A minibinder against a Henriciella TonB C-terminal domain-containing protein

The starting design is a 71-residue helical minibinder with no dependable predicted position on its target, a TonB C-terminal domain-containing protein from Henriciella. Every structure and outcome described here comes from computation, and none has been measured at the bench.

Target sequence, possibly one domain of the protein: MIRGALLAMTVVANAQSDADRDAQPISPPVPSYPPMAQMLGMEGYCEVRFSVDENGYTFSLTTSCTQPIFCYQSKRAVSLSRFEPKRVGGRSVLRFDVVYPLVYMLGDEHDGVDTSGLSPCDERAVS

Starting binder: MSEEDRLILKAIAIFEFFRDRAGGEEDFEDLNEEFFAFVPDPEDMLEILKKYPDEFEKLMREFYYRFRKLR

Backbone model:
Amino acid sequence: MIRGALLAMTVVANAQSDADRDAQPISPPVPSYPPMAQMLGMEGYCEVRFSVDENGYTFSLTTSCTQPIFCYQSKRAVSLSRFEPKRVGGRSVLRFDVVYPLVYMLGDEHDGVDTSGLSPCDERAVS
Amino acid sequence: MSEEDRLILKAIAIFEFFRDRAGGEEDFEDLNEEFFAFVPDPEDMLEILKKYPDEFEKLMREFYYRFRKLR
Repeated sequence: MIRGALLAMTVVANAQSDADRDAQPISPPVPSYPPMAQMLGMEGYCEVRFSVDENGYTFSLTTSCTQPIFCYQSKRAVSLSRFEPKRVGGRSVLRFDVVYPLVYMLGDEHDGVDTSGLSPCDERAVS
Repeated sequence: MSEEDRLILKAIAIFEFFRDRAGGEEDFEDLNEEFFAFVPDPEDMLEILKKYPDEFEKLMREFYYRFRKLR
């Protein structure tokens, strides 16, 4: 007994398969609070832009933060992260230009952290 | 003293305290990155230390007391 032509044919033809998905974190990047920022009572917000390769590793990281003191831990957290790679037609492919936000907050008595004033992190402080 | 100067002076004290206590290059590398992100010009560090030597000494003593139990 065949149920509902609507259910079977046209809907299945339009379905997105599990073979197609964007890159997704296996676990989200979790930065350590920078010890110096914690001791100074500083809060901040960062965005890390990066790509994910076919094996789930991040590469080509560019970091911007509201305060430079958060740059290193933000880069480090994303660089150590692993992602399920982007898939197209069941094949793992490169995913470019992922942007991942990171919030550094001490306590929970405010309405959140000011996200304005992002500046690119200094690349010479690398390595 | 301004709040900016106070933060820089505290950052210098933190950096000096942990520099000699780093357990390895990776621990010092993290702190080094944080400090130079916050105080990129070493002349600014020297100017602040010259301007507030007594406050720096006080901060170093408070910092050693605060973290004497760290392992």

Each variant is built on the current lead, initially the starting design, and compared with it. Replacements are always in the binder.

The first variant has glycine in place of Glu34, in the second helix, and glutamate in place of Pro40, in the following loop. Its predicted grip on the target is looser. Glycine tends to destabilize a helix and losing proline frees a loop, but neither design settles on the target, so no contacts explain the result.

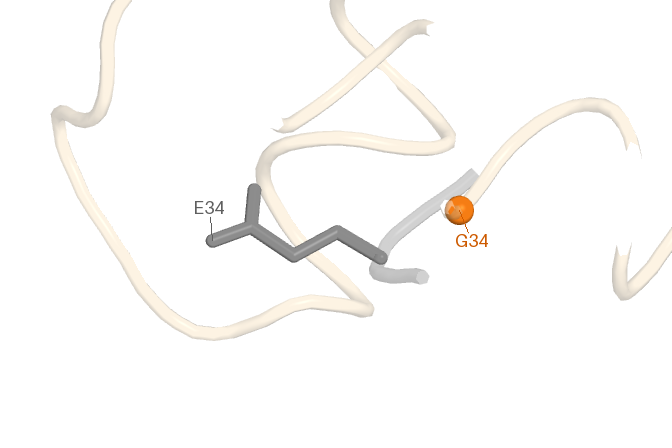
Glycine in place of Glu34, with the old binder laid onto the new pose, the old side chain gray, the new residue orange and no target residue (blue in later close-ups) near enough to draw. Throughout, dashed lines are the polar contacts of just the one model drawn; the text goes by what most predictions agree on, which may be fewer bonds.

With lysine in place of Leu31 and proline in place of Glu34, the binder is predicted to lose affinity. There is again no reliable placement. Both replacements could disturb the second helix, one by putting a charge where a hydrophobic side chain was and the other by interrupting backbone hydrogen bonding.

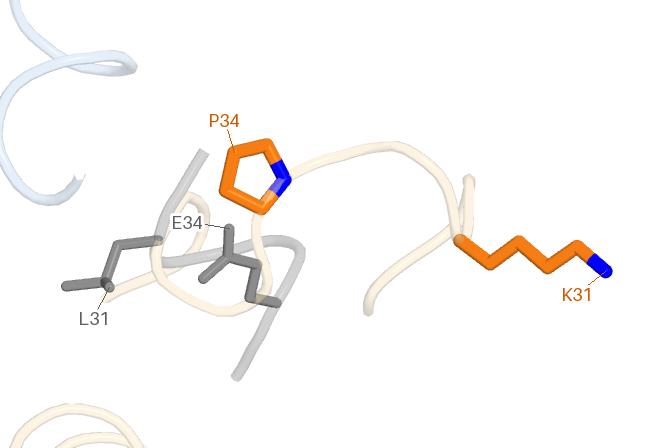
Proline in place of Glu34 and lysine in place of Leu31, with the old binder laid onto the new pose and no target residue in range.

Methionine in place of Phe35 and tyrosine in place of Phe38, both in the second helix, give a worse prediction than the current lead. One ring becomes a flexible chain and the other gains a hydroxyl. The complex remains too uncertain to say which matters.

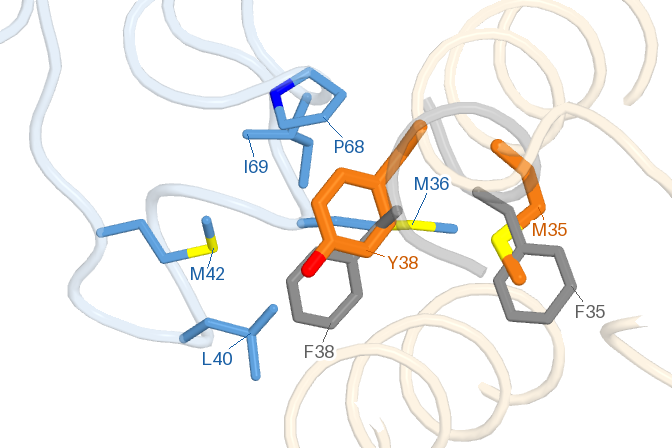
Tyrosine in place of Phe38 and methionine in place of Phe35, with target Met36, Leu40, Met42, Pro68 and Ile69.

Phenylalanine in place of Ala11 is expected to disfavor complex formation. It adds a large hydrophobic ring to the first helix without giving the binder a definite site, so the cause is unclear.

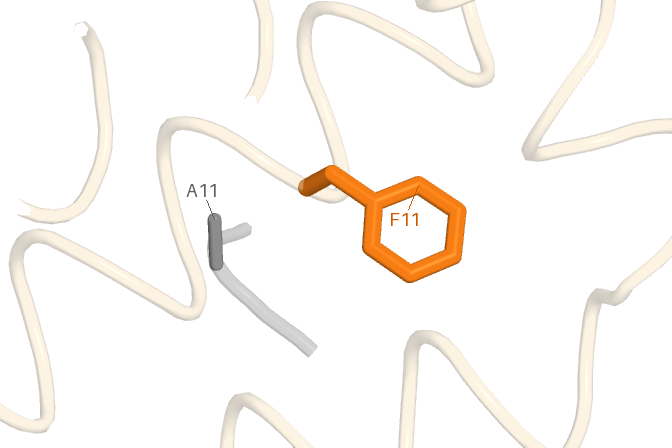
Phenylalanine in place of Ala11, with the old binder laid onto the new pose and no target residue nearby.

Arginine in place of Leu7, in the first helix, with glutamate in place of Asp30, in the second, is a predicted loss for binding. The pair adds a positive charge and lengthens an acidic side chain, but there are still no trustworthy contacts to interpret. The starting design remains the current lead.

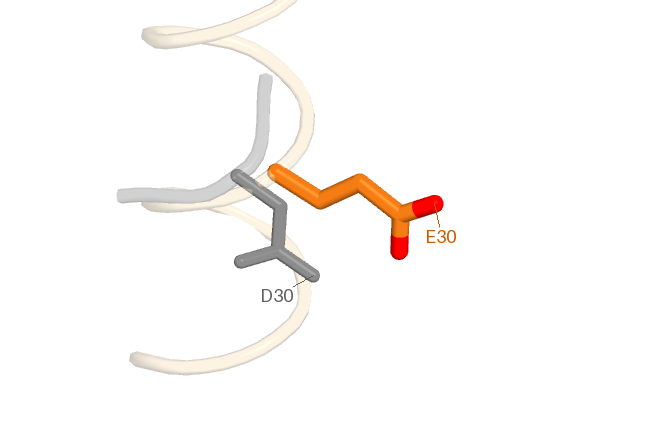
Glutamate in place of Asp30, with the old binder laid onto the new pose and no target residue close enough to show.

The binder is next altered by valine in place of Phe38 and serine in place of Lys50. Its modelled grip tightens, and it now takes a definite position. Val38 lightly brushes the target's Leu40, Met42 and Ile69, while Ser50, in the third helix, makes no lasting contact. A compact side chain may fit this hydrophobic patch where an aromatic ring does not, although the two replacements are never separated. Both pass into the current lead.

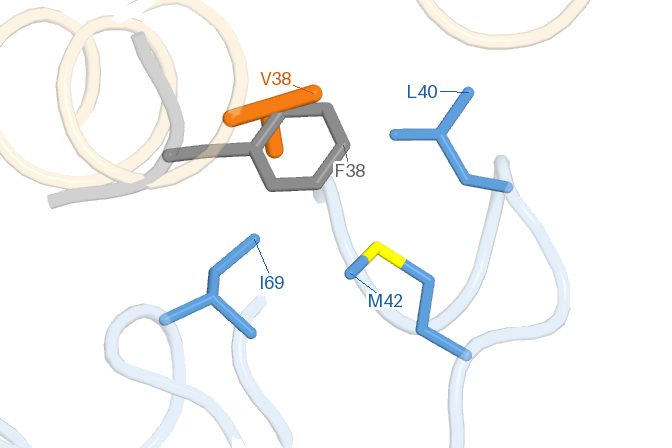
Valine in place of Phe38, with target Leu40, Met42 and Ile69.

The variant with leucine in place of Glu34 loses predicted affinity. In the current lead, Glu34 rests against the target's Pro34, Met36 and Ile69 and forms a hydrogen bond to the Met36 backbone. With leucine, the placement becomes uncertain again. The neighbors are hydrophobic, but leucine has no polar tip to offer the backbone, which plausibly explains the loss.

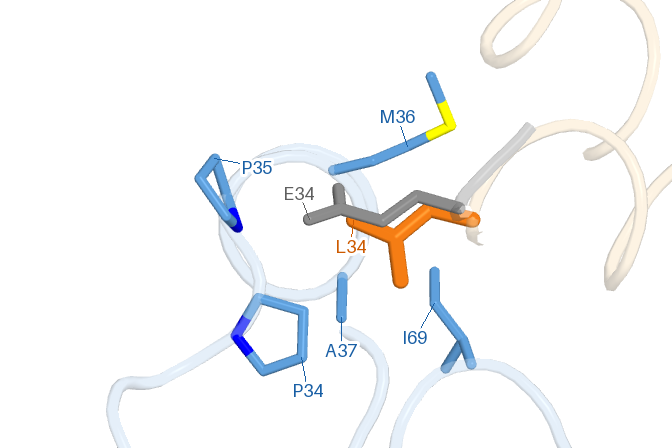
Leucine in place of Glu34, laid onto the earlier design's pose, with target Pro34, Pro35, Met36, Ala37 and Ile69.

Glutamine in place of Glu34 gives a better prediction than the current lead. It keeps the same three target neighbors and the backbone hydrogen bond, so the contacts alone do not explain the gain. A neutral amide is probably easier than a charged carboxylate to bury among nonpolar residues. Gln34 is carried forward.

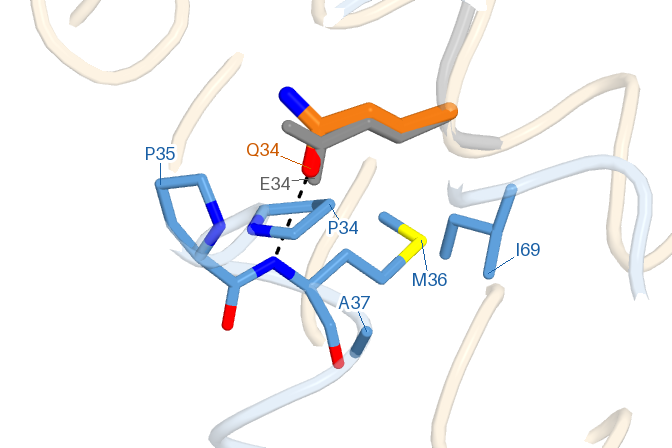
Glutamine in place of Glu34, with target Pro34, Pro35, Met36, Ala37 and Ile69.

Tryptophan in place of Ala11 and valine in place of Phe18, both in the first helix, are expected to disfavor complex formation strongly. Ala11 just reaches the target's Met36 and Leu40, and Phe18 lies against its Met39; the variant has no dependable placement. Tryptophan may crowd the interface, valine may be too short for Met39, or both.

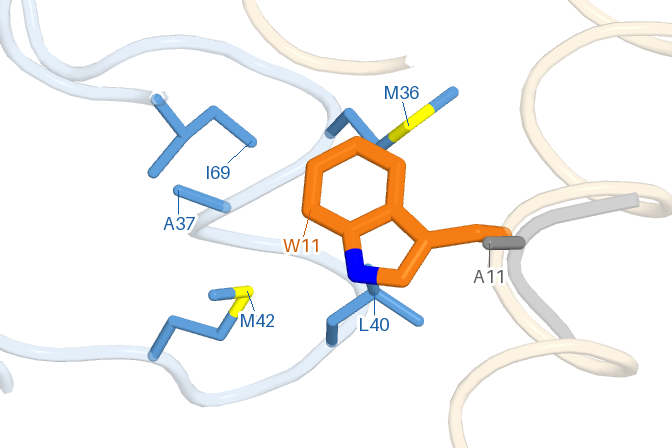
Tryptophan in place of Ala11, laid onto the earlier design's pose, with target Met36, Ala37, Leu40, Met42 and Ile69.

Leucine in place of Phe18, with asparagine in place of Leu46, is a predicted gain for binding. Where the phenylalanine meets only the target's Met39, Leu18 meets Pro35, Met36 and Met39. Binder Phe15 also picks up Met36, while Val38 gives up its packing on Met42. Position 46, in the third helix, has no consistent target contact in either form. Leucine may nestle better against the target's short helix, though a contribution from asparagine cannot be excluded. The current lead takes both.

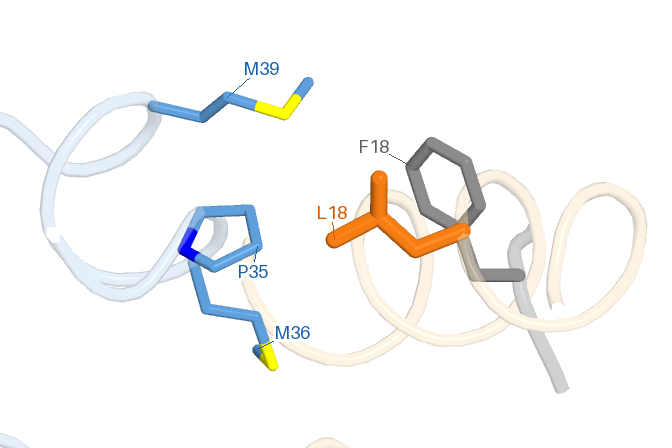
Leucine in place of Phe18, with target Pro35, Met36 and Met39.

The binder is then altered by methionine in place of Ile14. Its predicted grip is greatly loosened. From the first helix, Ile14 sits against the target's Met36, Met39 and Leu40 at once, and with methionine the binder has no clear position. Since both residues are hydrophobic, shape is the likely issue: a long, flexible chain seems a poor substitute for a compact, branched one.

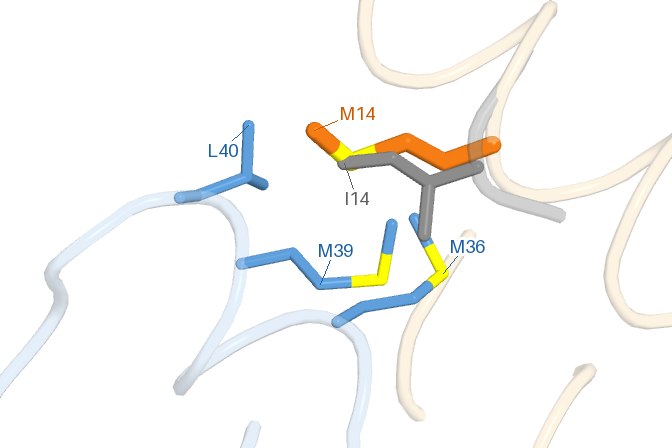
Methionine in place of Ile14, with target Met36, Met39 and Leu40.

The variant with leucine in place of Ala11 suffers a large drop in predicted affinity. The light contact of alanine with the target's Met36 and Leu40 might suggest room to fill, yet leucine alone is enough to unsettle the whole complex. Phenylalanine and tryptophan also appear only in poorer variants, which suggests that this position needs to stay small.

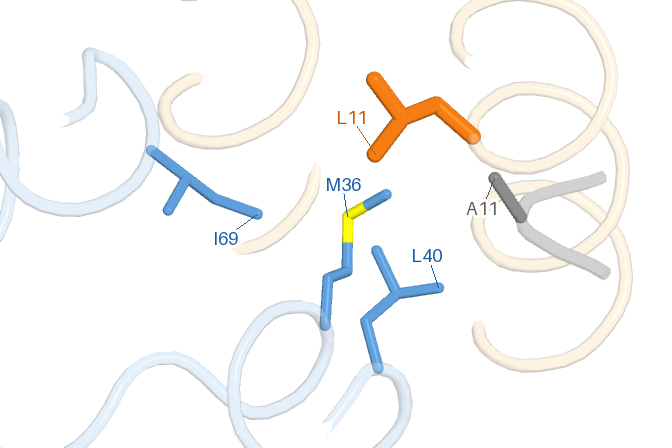
Leucine in place of Ala11, with target Met36, Leu40 and Ile69.

Leucine in place of Ile14 and leucine in place of Phe36 give a far worse prediction than the current lead. Leu14 keeps the target's Met39 and Leu40 but misses Met36. In the second helix, Leu36 loses the contact that the phenylalanine ring makes with the target's Arg124. Binder Leu18 also comes away from Met36, and binder Phe63 from Met39. Moving the branch at position 14 may loosen the neighboring packing, but the missing ring could matter as well.

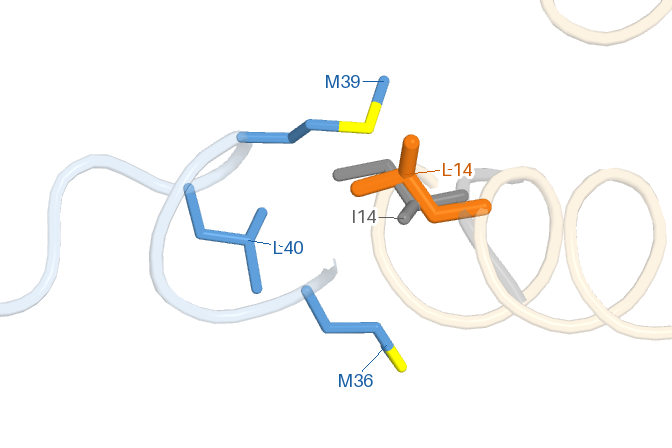
Leucine in place of Ile14, with target Met36, Met39 and Leu40.

Leucine in place of Gln34 is expected to weigh heavily against complex formation. Gln34 by now lies against the target's Pro34, Pro35, Met36 and Ile69 while keeping its hydrogen bond to the Met36 backbone. Leucine again leaves the binder without a settled position. The same result in two backgrounds strengthens the inference that this hydrogen bond helps locate the binder.

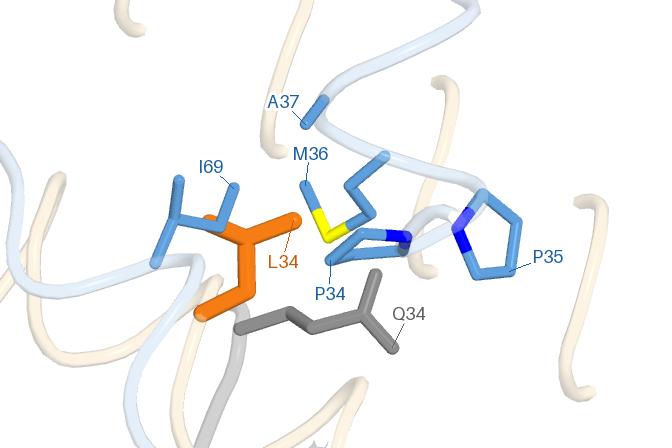
Leucine in place of Gln34, laid onto the earlier design's pose, with target Pro34, Pro35, Met36, Ala37 and Ile69.

Arginine in place of Glu33, in the second helix, is a large predicted gain for binding. Glu33 lies against the target's Tyr72 and forms a salt bridge with its Arg124. Arg33 gives up that bridge, keeps Tyr72 and reaches Ser127, forming a hydrogen bond to its backbone. Binder Val38 regains Met42, while binder Asp30 loses its contact with Tyr72 and its hydrogen bond to Gln73. Arginine's reach and hydrogen bond donors apparently outweigh these losses, perhaps helped by Ser127 being the negatively charged end of the modelled chain. This variant becomes the current lead.

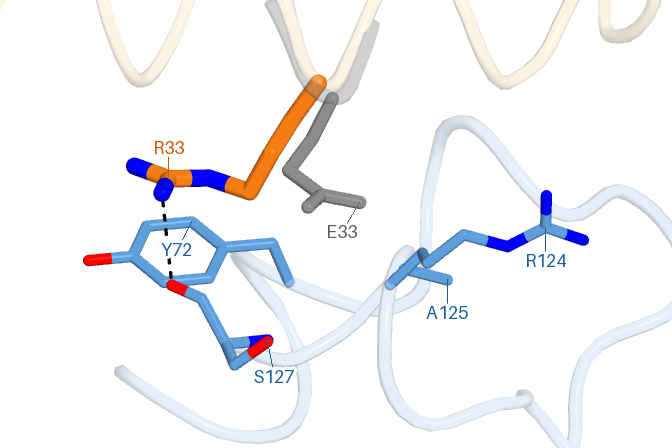
Arginine in place of Glu33, with target Tyr72, Arg124, Ala125 and Ser127.

The binder is altered by valine in place of Ile14 and histidine in place of Phe67. Its modelled grip stays about as it was. Val14 retains the target's Met36, Met39 and Leu40, and His67, in the fourth helix, lies against Met39 as phenylalanine does. Binder Leu31 loses Met36 and Val38 loses Leu40, at no evident net cost. Valine, like isoleucine, branches at the beta carbon, whereas leucine and methionine do not, so that shape may be what position 14 needs. The current lead is unchanged.

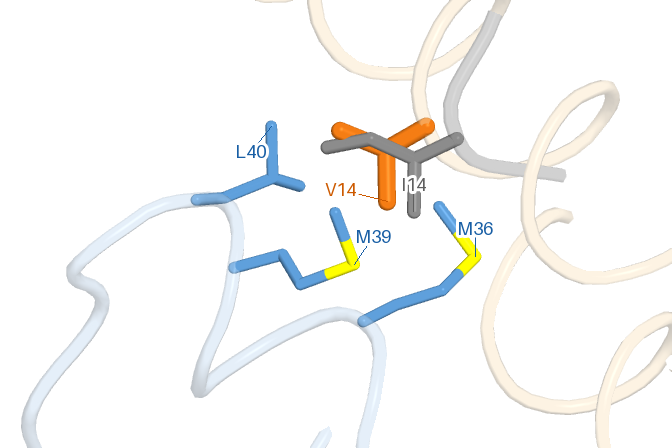
Valine in place of Ile14, with target Met36, Met39 and Leu40.

The variant with glycine in place of Glu25 and glutamate in place of Lys51 loses predicted affinity. These positions, in the second and third helices, have no persistent target contact before or after. Even so, binder Leu18 loses Met36 and Arg33 loses its hydrogen bond to Ser127. The effect is presumably indirect, through a more flexible helix or altered charge, and neither replacement is kept.

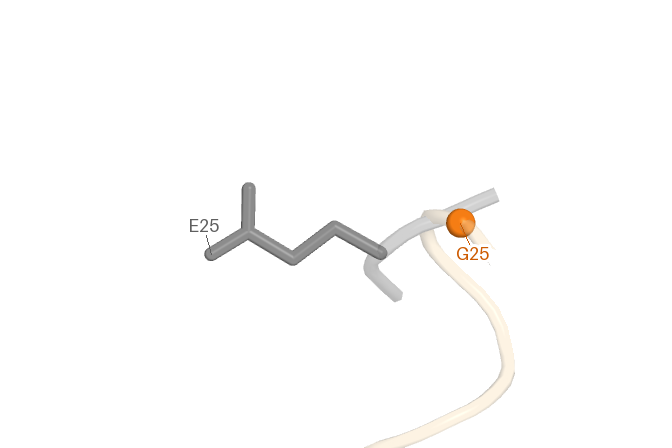
Glycine in place of Glu25, with no target residue near enough to draw.

The best design overall is the one that introduces Arg33, and it also carries Leu18, Gln34, Val38, Asn46 and Ser50. Its predicted binding is far better than that of the starting design, and its interface is modelled with confidence.

Final binder: MSEEDRLILKAIAIFEFLRDRAGGEEDFEDLNRQFFAVVPDPEDMNEILSKYPDEFEKLMREFYYRFRKLR

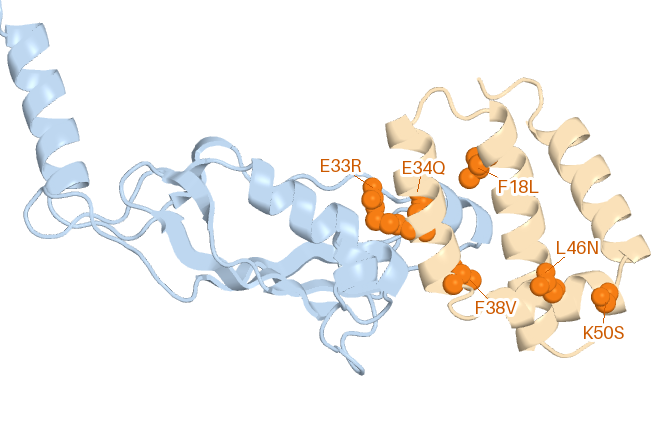
The whole final complex, with the target pale blue, the binder pale orange and the side chains that differ from the start as orange spheres.

The predictions favor a binder that closely wraps the target's hydrophobic Met36, Met39 and Leu40. Binder position 14 touches all three and does best with a beta-branched residue, isoleucine or valine. Leucine suits position 18, and a compact valine suits position 38, beside Leu40 and Met42. Around them, binder Phe15, Leu31 and Phe35 cover Met36; Phe17, Phe63 and Phe67 cover Met39; Lys10 lies on Leu40; and Ala37 meets Pro68 and Ile69. Two hydrogen bonds to the target's backbone complete the favored interface, from a neutral glutamine at position 34 to Met36 and from arginine at position 33 to Ser127. The latter deserves caution, since a longer target chain could change that spot.

The predictions argue against bulk at position 11, methionine at 14 and leucine at 34. Less certainly, they discourage an aromatic ring at 38, leucine at 14 and removal of the Phe36 ring from the target's Arg124. Even replacements away from the interface can cost predicted binding, so the helices that present these side chains need care too.